# A helical minibinder for an actinomycete RNase III inhibitor

The target was an RNase III inhibitor from Actinomycetes, possibly a single domain of the full protein.

Target sequence: MIEVVLGDITDETVDAIVTAANESLLGGGGVDWAVHQAAGPRLAQAGAAIAPCLPGDAMATPAFDLEPPVKYVIHTVGPVWDGGAYGEADTLASCYRRCLQVADELQVRSIAFPAVATGVYGFPPASAARIAVATIRSTRTTVSLIRLVAFDQATHDLLVEATRTDDLAVEENPHR

Starting 76-residue binder: MREYTKEELERMQNLIKGEMYAKLLEKAKEEKLSQEEFERRKEELFARFDREFEELVEKGRYDEIEKLREEMLEAV

Predicted starting complex, target first:
Amino acid sequence: MIEVVLGDITDETVDAIVTAANESLLGGGGVDWAVHQAAGPRLAQAGAAIAPCLPGDAMATPAFDLEPPVKYVIHTVGPVWDGGAYGEADTLASCYRRCLQVADELQVRSIAFPAVATGVYGFPPASAARIAVATIRSTRTTVSLIRLVAFDQATHDLLVEATRTDDLAVEENPHR
Amino acid sequence: MREYTKEELERMQNLIKGEMYAKLLEKAKEEKLSQEEFERRKEELFARFDREFEELVEKGRYDEIEKLREEMLEAV
């Protein structure tokens, strides 16, 4: 089940939250800043020990001060947008797939995603929302609850629109 | 004197930066730094550390890495 919500991902009561990380896993801006603030200083030390995380990949650490209830932080590195000719869409889709694969390995039942790559990384927000929804819906997973957490109303509306667009695609090809 | 692989040195470098980040985050909470102020201080500290760490590695002065680590953590 996919739910689109407006809020702060660090307030989520799920088994794992995803952060939009950089390759060093040391902490960045935007969502990653908020996650590191909430999880405390051990998050960067744990990230540093397992880095690098390449674009399109995902890696997990404990959630530290987010527990309880959050057990894991799943770090994923989105593409830096450079016009769309360098595989950025495929890399972004890979972020969502790898996060779900990692979540399955950890046997988590619920996960929260931010809008990956749409901040300073520059991915066009409407396209990113469509990729997120389509990829999550087409990825086999044992996760039962997936929350797409939008920090602002504009992102929330784009994710809702993406769910409606994908609903129409499923109706035309019900075997997806 | 133990030689290190490139991978071992990169891991060592990143681990020290993780310690620096952790200390800076604690200071940012105490000083109520904005995200922009935190990022600026982080970039300055990391650039200095990367430059000095890489110089020690290039010159094979691995025994001085611990002193550099201590110096950088004090500078945070």

The site combined the target's loop from E23 to G30, a helix bearing W33 and Q37, and the stretch from P41 to P52. The binder laid helix 1 across this surface, with helix 2 beside the target's W33. All structures were computed, and every change in binding reflects a model's assessment of the interface, not a measurement.

In each round, a script altered the parent sequence, the best binder so far.

## Round 1: E19->R and F38->L

Together, E19->R and F38->L were predicted to be highly unfavorable. In the parent, E19 of helix 1 grazed the target's Q45, and F38 of helix 2 rested against its W33. The variant could not be placed reliably, so the charge reversal and the lost aromatic ring both remained suspects.

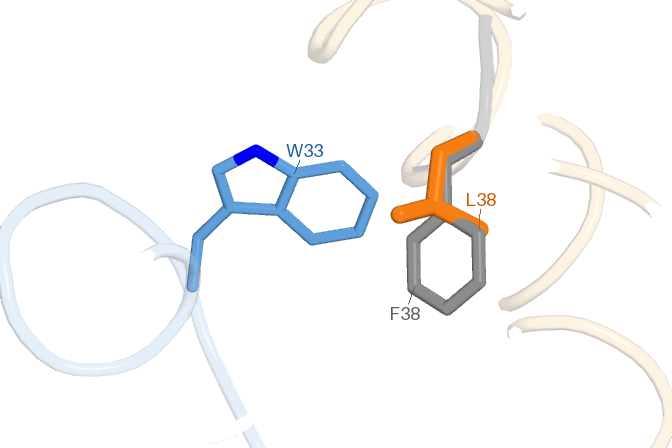
F38->L near the target's W33, overlaid on the parent's pose, with the old side chain gray, the new one orange and target residues blue. Only one of the repeated predictions is pictured each time, with dashes for its possible hydrogen bonds; the text counts only contacts that most of the models share.

## Round 2: L15->V, K29->Y and Q35->E

The variant with L15->V, K29->Y and Q35->E showed sharply reduced predicted binding. On the target, L15 had covered A48 and A49, K29 had hydrogen-bonded to the Q37 backbone, and Q35 had leaned on W33. No dependable complex emerged, and no single change could be blamed.

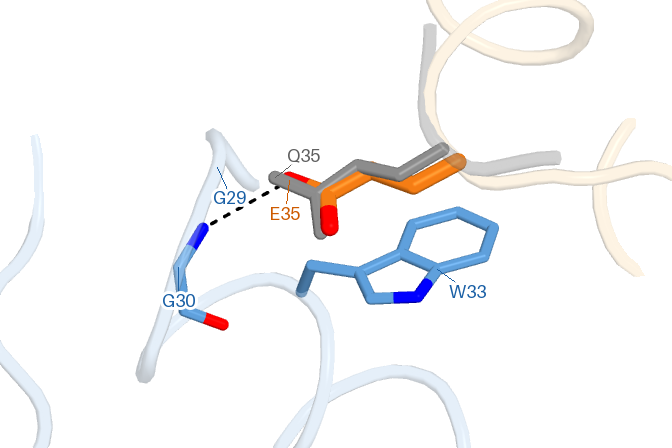
Q35->E with the target's G29, G30 and W33.

## Round 3: L15->E

L15->E rendered the binder less potent in the prediction. Leucine had sat snugly against the target's A48 and A49, whereas glutamate only brushed them. Their methyl groups offer nothing to a charge, so this patch probably preferred a hydrophobic partner.

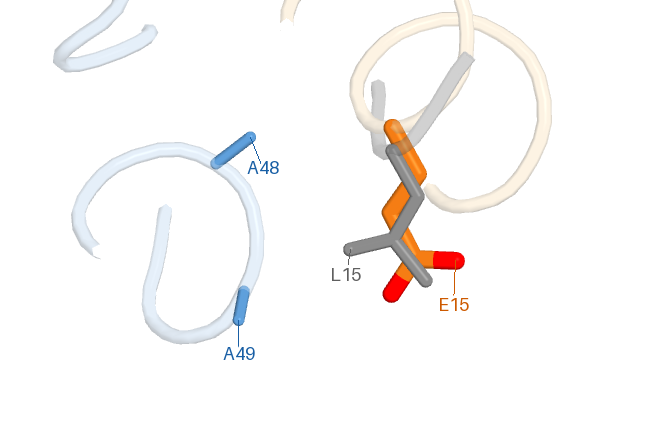
L15->E beside the target's A48 and A49.

## Round 4: L15->Y, E19->K and Q35->R

For L15->Y, E19->K and Q35->R combined, computed binding was far lower. A bulky ring replaced the leucine at the target's alanines, and positive charges replaced the residues near its Q45 and W33. Without a credible pose, their effects could not be separated.

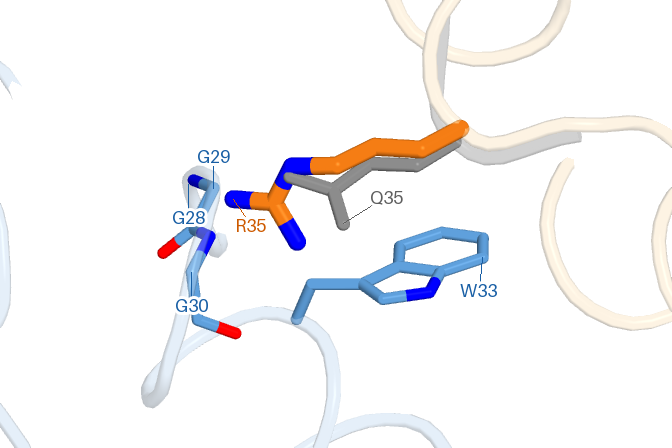
Q35->R overlaid on the parent's pose, with the target's G28, G29, G30 and W33.

## Round 5: E19->F

The predicted affinity conferred by E19->F trailed the parent's by a wide margin, and the binder found no convincing placement. Glutamate's light touch on the target's Q45 hardly explained so large a loss, though a rigid, nonpolar ring may have fitted poorly beside that amide.

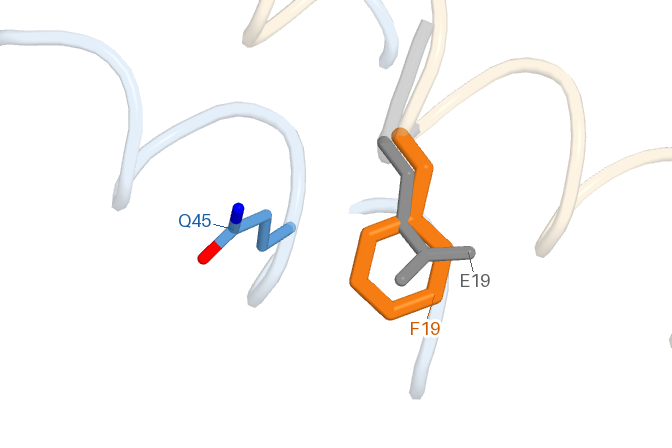
E19->F beside the target's Q45.

## Round 6: N14->T and Y21->H

Pairing N14->T with Y21->H was strongly unfavorable in the model, leaving the pose uncertain. N14 had hydrogen-bonded to the target's S24 backbone and touched its L26, while Y21 spanned its L26, G27, H36 and A44. Either shorter replacement may have fallen short of those partners.

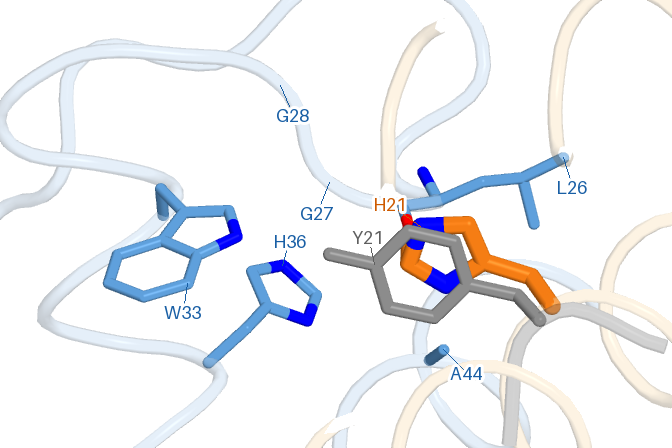
Y21->H among the target's L26, G27, G28, W33, H36 and A44.

## Round 7: Q35->E

The Q35->E variant showed improved predicted binding and became the parent. Glutamate kept the contact with the target's W33, reached G29 and hydrogen-bonded to the backbone of G30. Carboxylates readily accept bonds from exposed backbone NH groups, a likely reason for the gain. In hindsight, round 2's loss pointed toward the two accompanying changes.

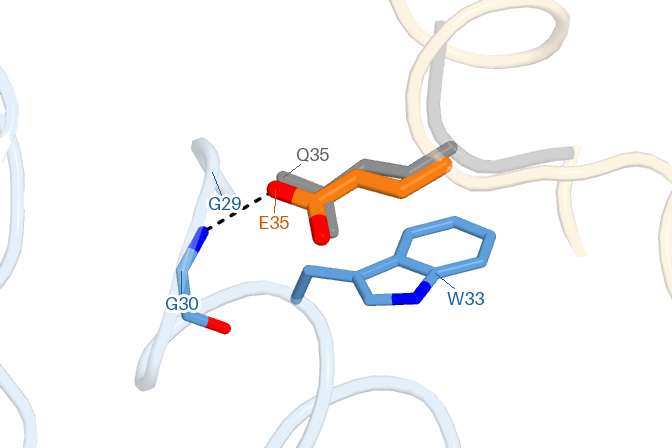
Q35->E with the target's G29, G30 and W33.

## Round 8: E19->D and E52->Q

E19->D with E52->Q made the binder more potent in the model, and both were carried forward. Where glutamate had grazed the target's Q45, the shorter aspartate formed a hydrogen bond. Position 52, on helix 2, had no lasting target contact before or after. The new bond was the likelier cause, although neither change was tested alone.

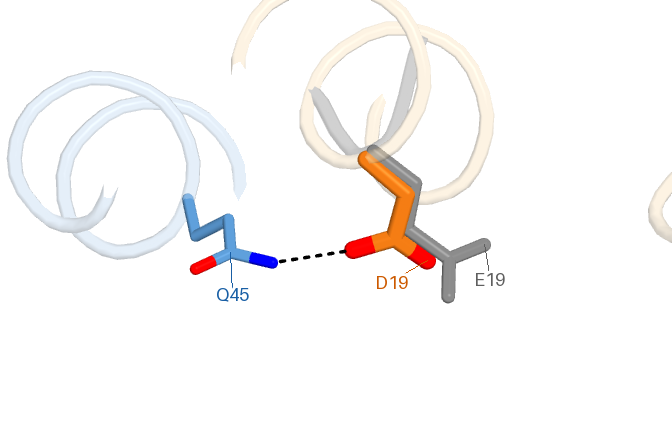
E19->D beside the target's Q45.

## Round 9: F38->L

For F38->L, predicted binding was much lower, with no trustworthy pose. Leucine is hydrophobic too, but lacks the flat face that phenylalanine had presented to the target's W33. This change alone might therefore have accounted for round 1.

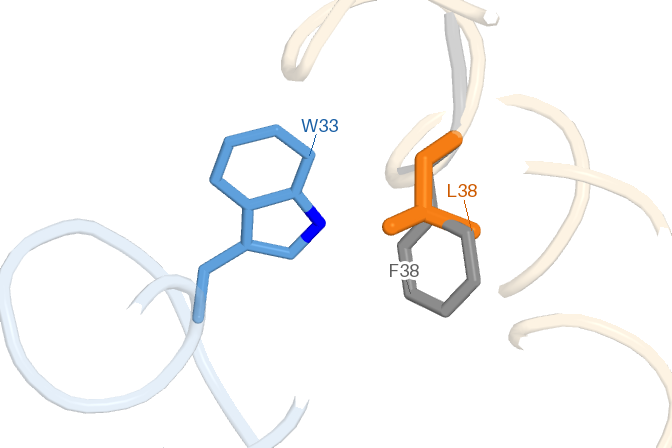
F38->L overlaid on the parent's pose, near the target's W33.

## Round 10: R11->S and K29->R

The computed affinity conferred by R11->S and K29->R fell far below the parent's. By now R11, on helix 1, hydrogen-bonded to the target's A49 backbone; serine made no stable contact. R29 traded lysine's bond to the target's Q37 backbone for a salt bridge with its D65. That bridge apparently could not offset the lost backbone bonds.

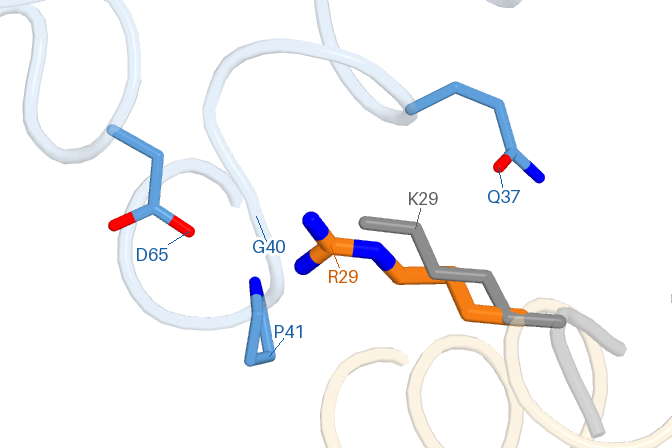
K29->R with the target's Q37, G40, P41 and D65.

## Round 11: R11->I, N14->I and L15->F

The combination of R11->I, N14->I and L15->F was modelled as very unfavorable and yielded no reliable complex. Isoleucine side chains could not reproduce the hydrogen bonds to the target's A49 and S24 backbones, and phenylalanine may have crowded its alanine patch. Any of these could have contributed.

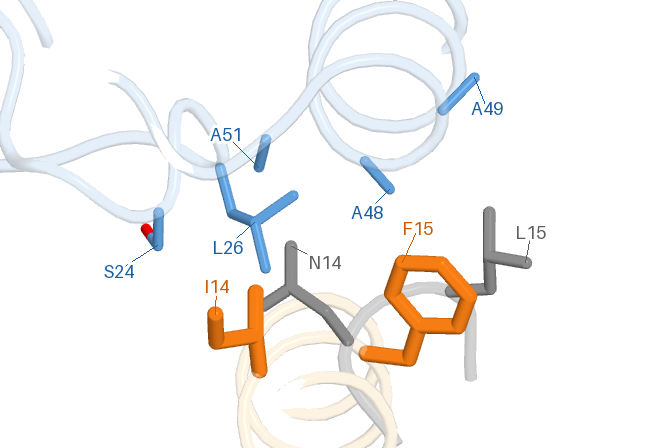
N14->I and L15->F with the target's S24, L26, A48, A49 and A51.

## Round 12: E26->D

The E26->D variant showed essentially unchanged predicted binding and was not retained. Both acids lay against the target's P41, suggesting that this helix 1 contact did not need the extra methylene.

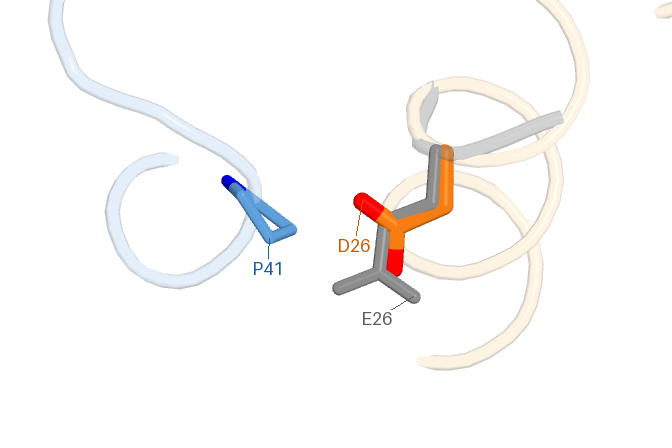
E26->D beside the target's P41.

## Round 13: E10->Y, K29->Q and E39->M

E10->Y, K29->Q and E39->M raised the binder's predicted potency, giving a new parent. Neither glutamate had engaged the target consistently. Now Y10, on helix 1, lay against the target's A51 and P52, and M39, on helix 2, met its G28 and W33. Q29 preserved the bond to the target's Q37 backbone. The added nonpolar packing plausibly helped, but individual contributions were unresolved.

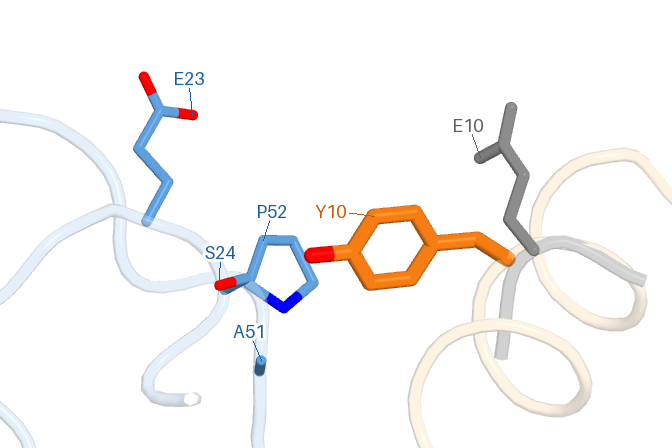
E10->Y with the target's E23, S24, A51 and P52.

## Round 14: L33->I

For L33->I, computed binding held about steady, and the parent stayed. Both isomers, in the loop between the binder's helices, only skimmed the target's W33, so their branching probably mattered little.

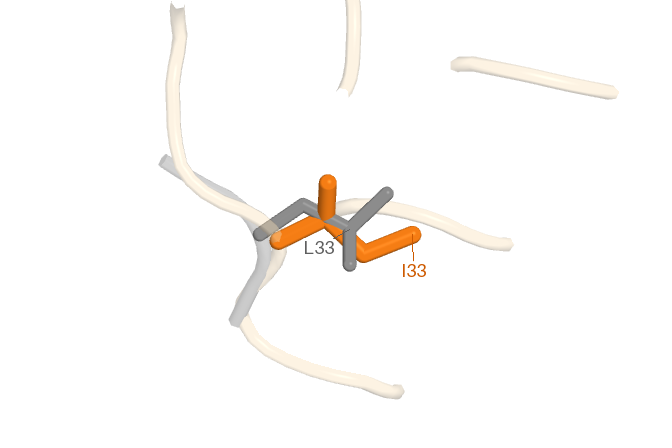
L33->I, with no target residue close enough to draw.

## Round 15: F38->E

The expected affinity conferred by F38->E lagged far behind the parent's, and the binder's placement became uncertain. Swapping the ring for a carboxylate presumably removed aromatic packing and put a charge against the target's W33.

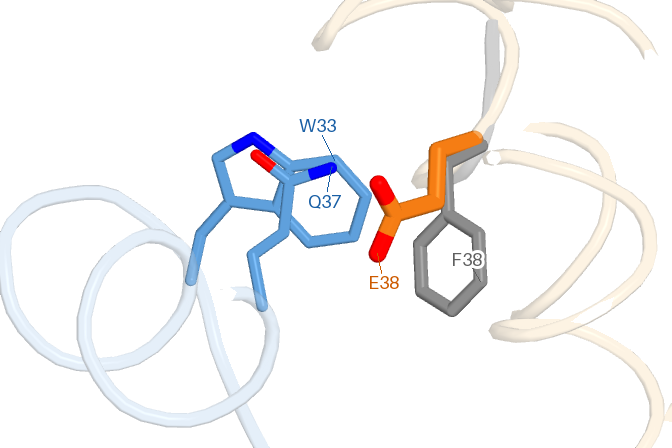
F38->E overlaid on the parent's pose, with the target's W33 and Q37.

## Round 16: Y10->K and L15->G

Y10->K with L15->G was unfavorable for predicted binding. Lysine gave up tyrosine's hold on the target's A51 and P52, while glycine, which also tends to destabilize helices, kept only a faint contact with its A48. The binder's R11 also lost its bond to the target's A49, suggesting that this end of helix 1 had loosened.

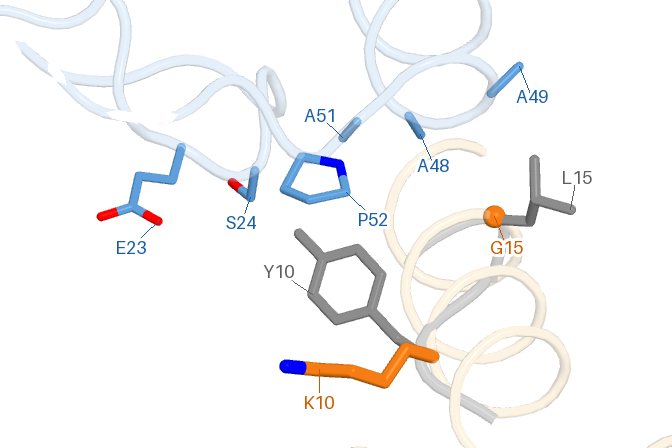
Y10->K and L15->G with the target's E23, S24, A48, A49, A51 and P52.

## Round 17: F38->Q

The F38->Q variant showed reduced predicted binding. Glutamine still lay against the target's W33 and even hydrogen-bonded to it, but the binder's L25 lost contact with the target's G40 and P41. The drop was milder than with leucine or glutamate, perhaps because a flat, neutral amide partly stood in for the ring.

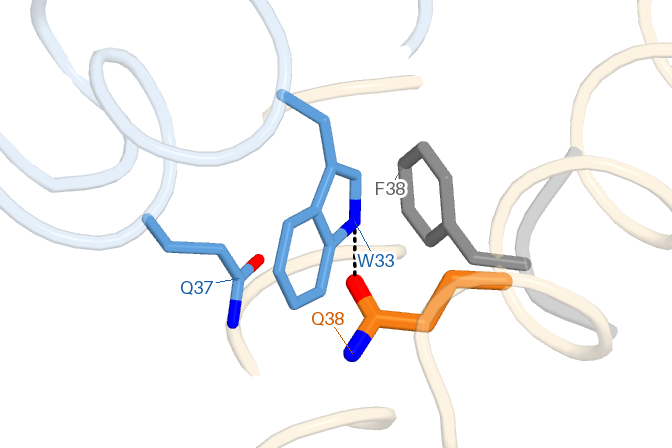
F38->Q with the target's W33 and Q37.

## Round 18: G18->V

G18->V left the binder far less potent in the prediction, with no settled pose. G18, on helix 1, had lightly touched the target's L26, A44, Q45 and A48. Glycine likely allowed a close approach that branched valine obstructed.

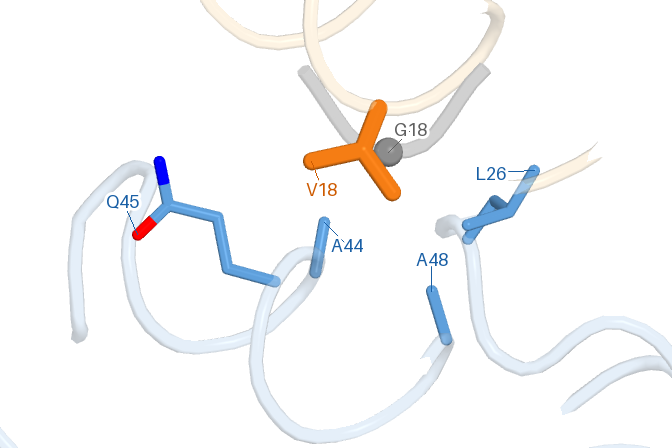
G18->V among the target's L26, A44, Q45 and A48.

## What the predictions favored

The best design came from round 13 and carried E10->Y, E19->D, K29->Q, Q35->E, E39->M and E52->Q. Its predicted binding far exceeded the starting design's, and its interface was modelled with confidence.

Final sequence: MREYTKEELYRMQNLIKGDMYAKLLEKAQEEKLSEEEFMRRKEELFARFDRQFEELVEKGRYDEIEKLREEMLEAV

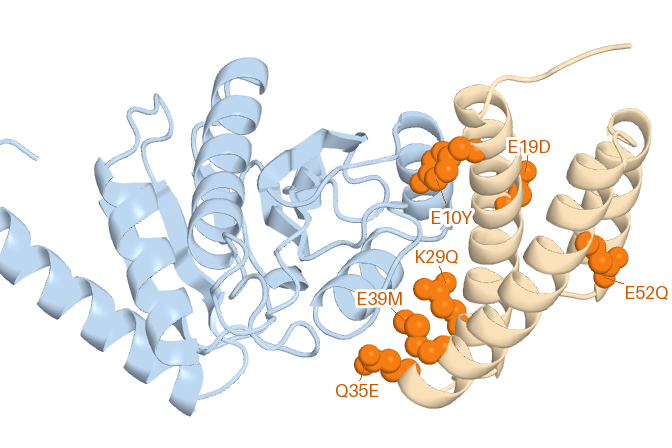
The whole final complex, with the target pale blue, the binder pale orange and side chains that differ from the start as orange spheres.

The predictions favored nonpolar cover for the target's exposed patches. Its W33 was best served by the binder's F38, flanked by L25 and M39. Its A48 and A49 suited a leucine at binder position 15, and its A51 and P52 accommodated a tyrosine at 10. Around its L26 lay the binder's K17, Y21 and F46, none of them tested alone.

Polar side chains in the favored design mostly bonded to the target's backbone: binder R11 to A49, N14 to S24 and A48, Q29 to Q37, E35 to G30, and K42 to G27. The binder's short, acidic D19 paired with the target's Q45.

Conservative swaps at binder positions 26 and 33 were tolerated. The predictions argued against giving up those backbone bonds, and most directly against a charge at 15, a bulky ring at 19, losing the ring at 38, or filling the space that glycine left at 18.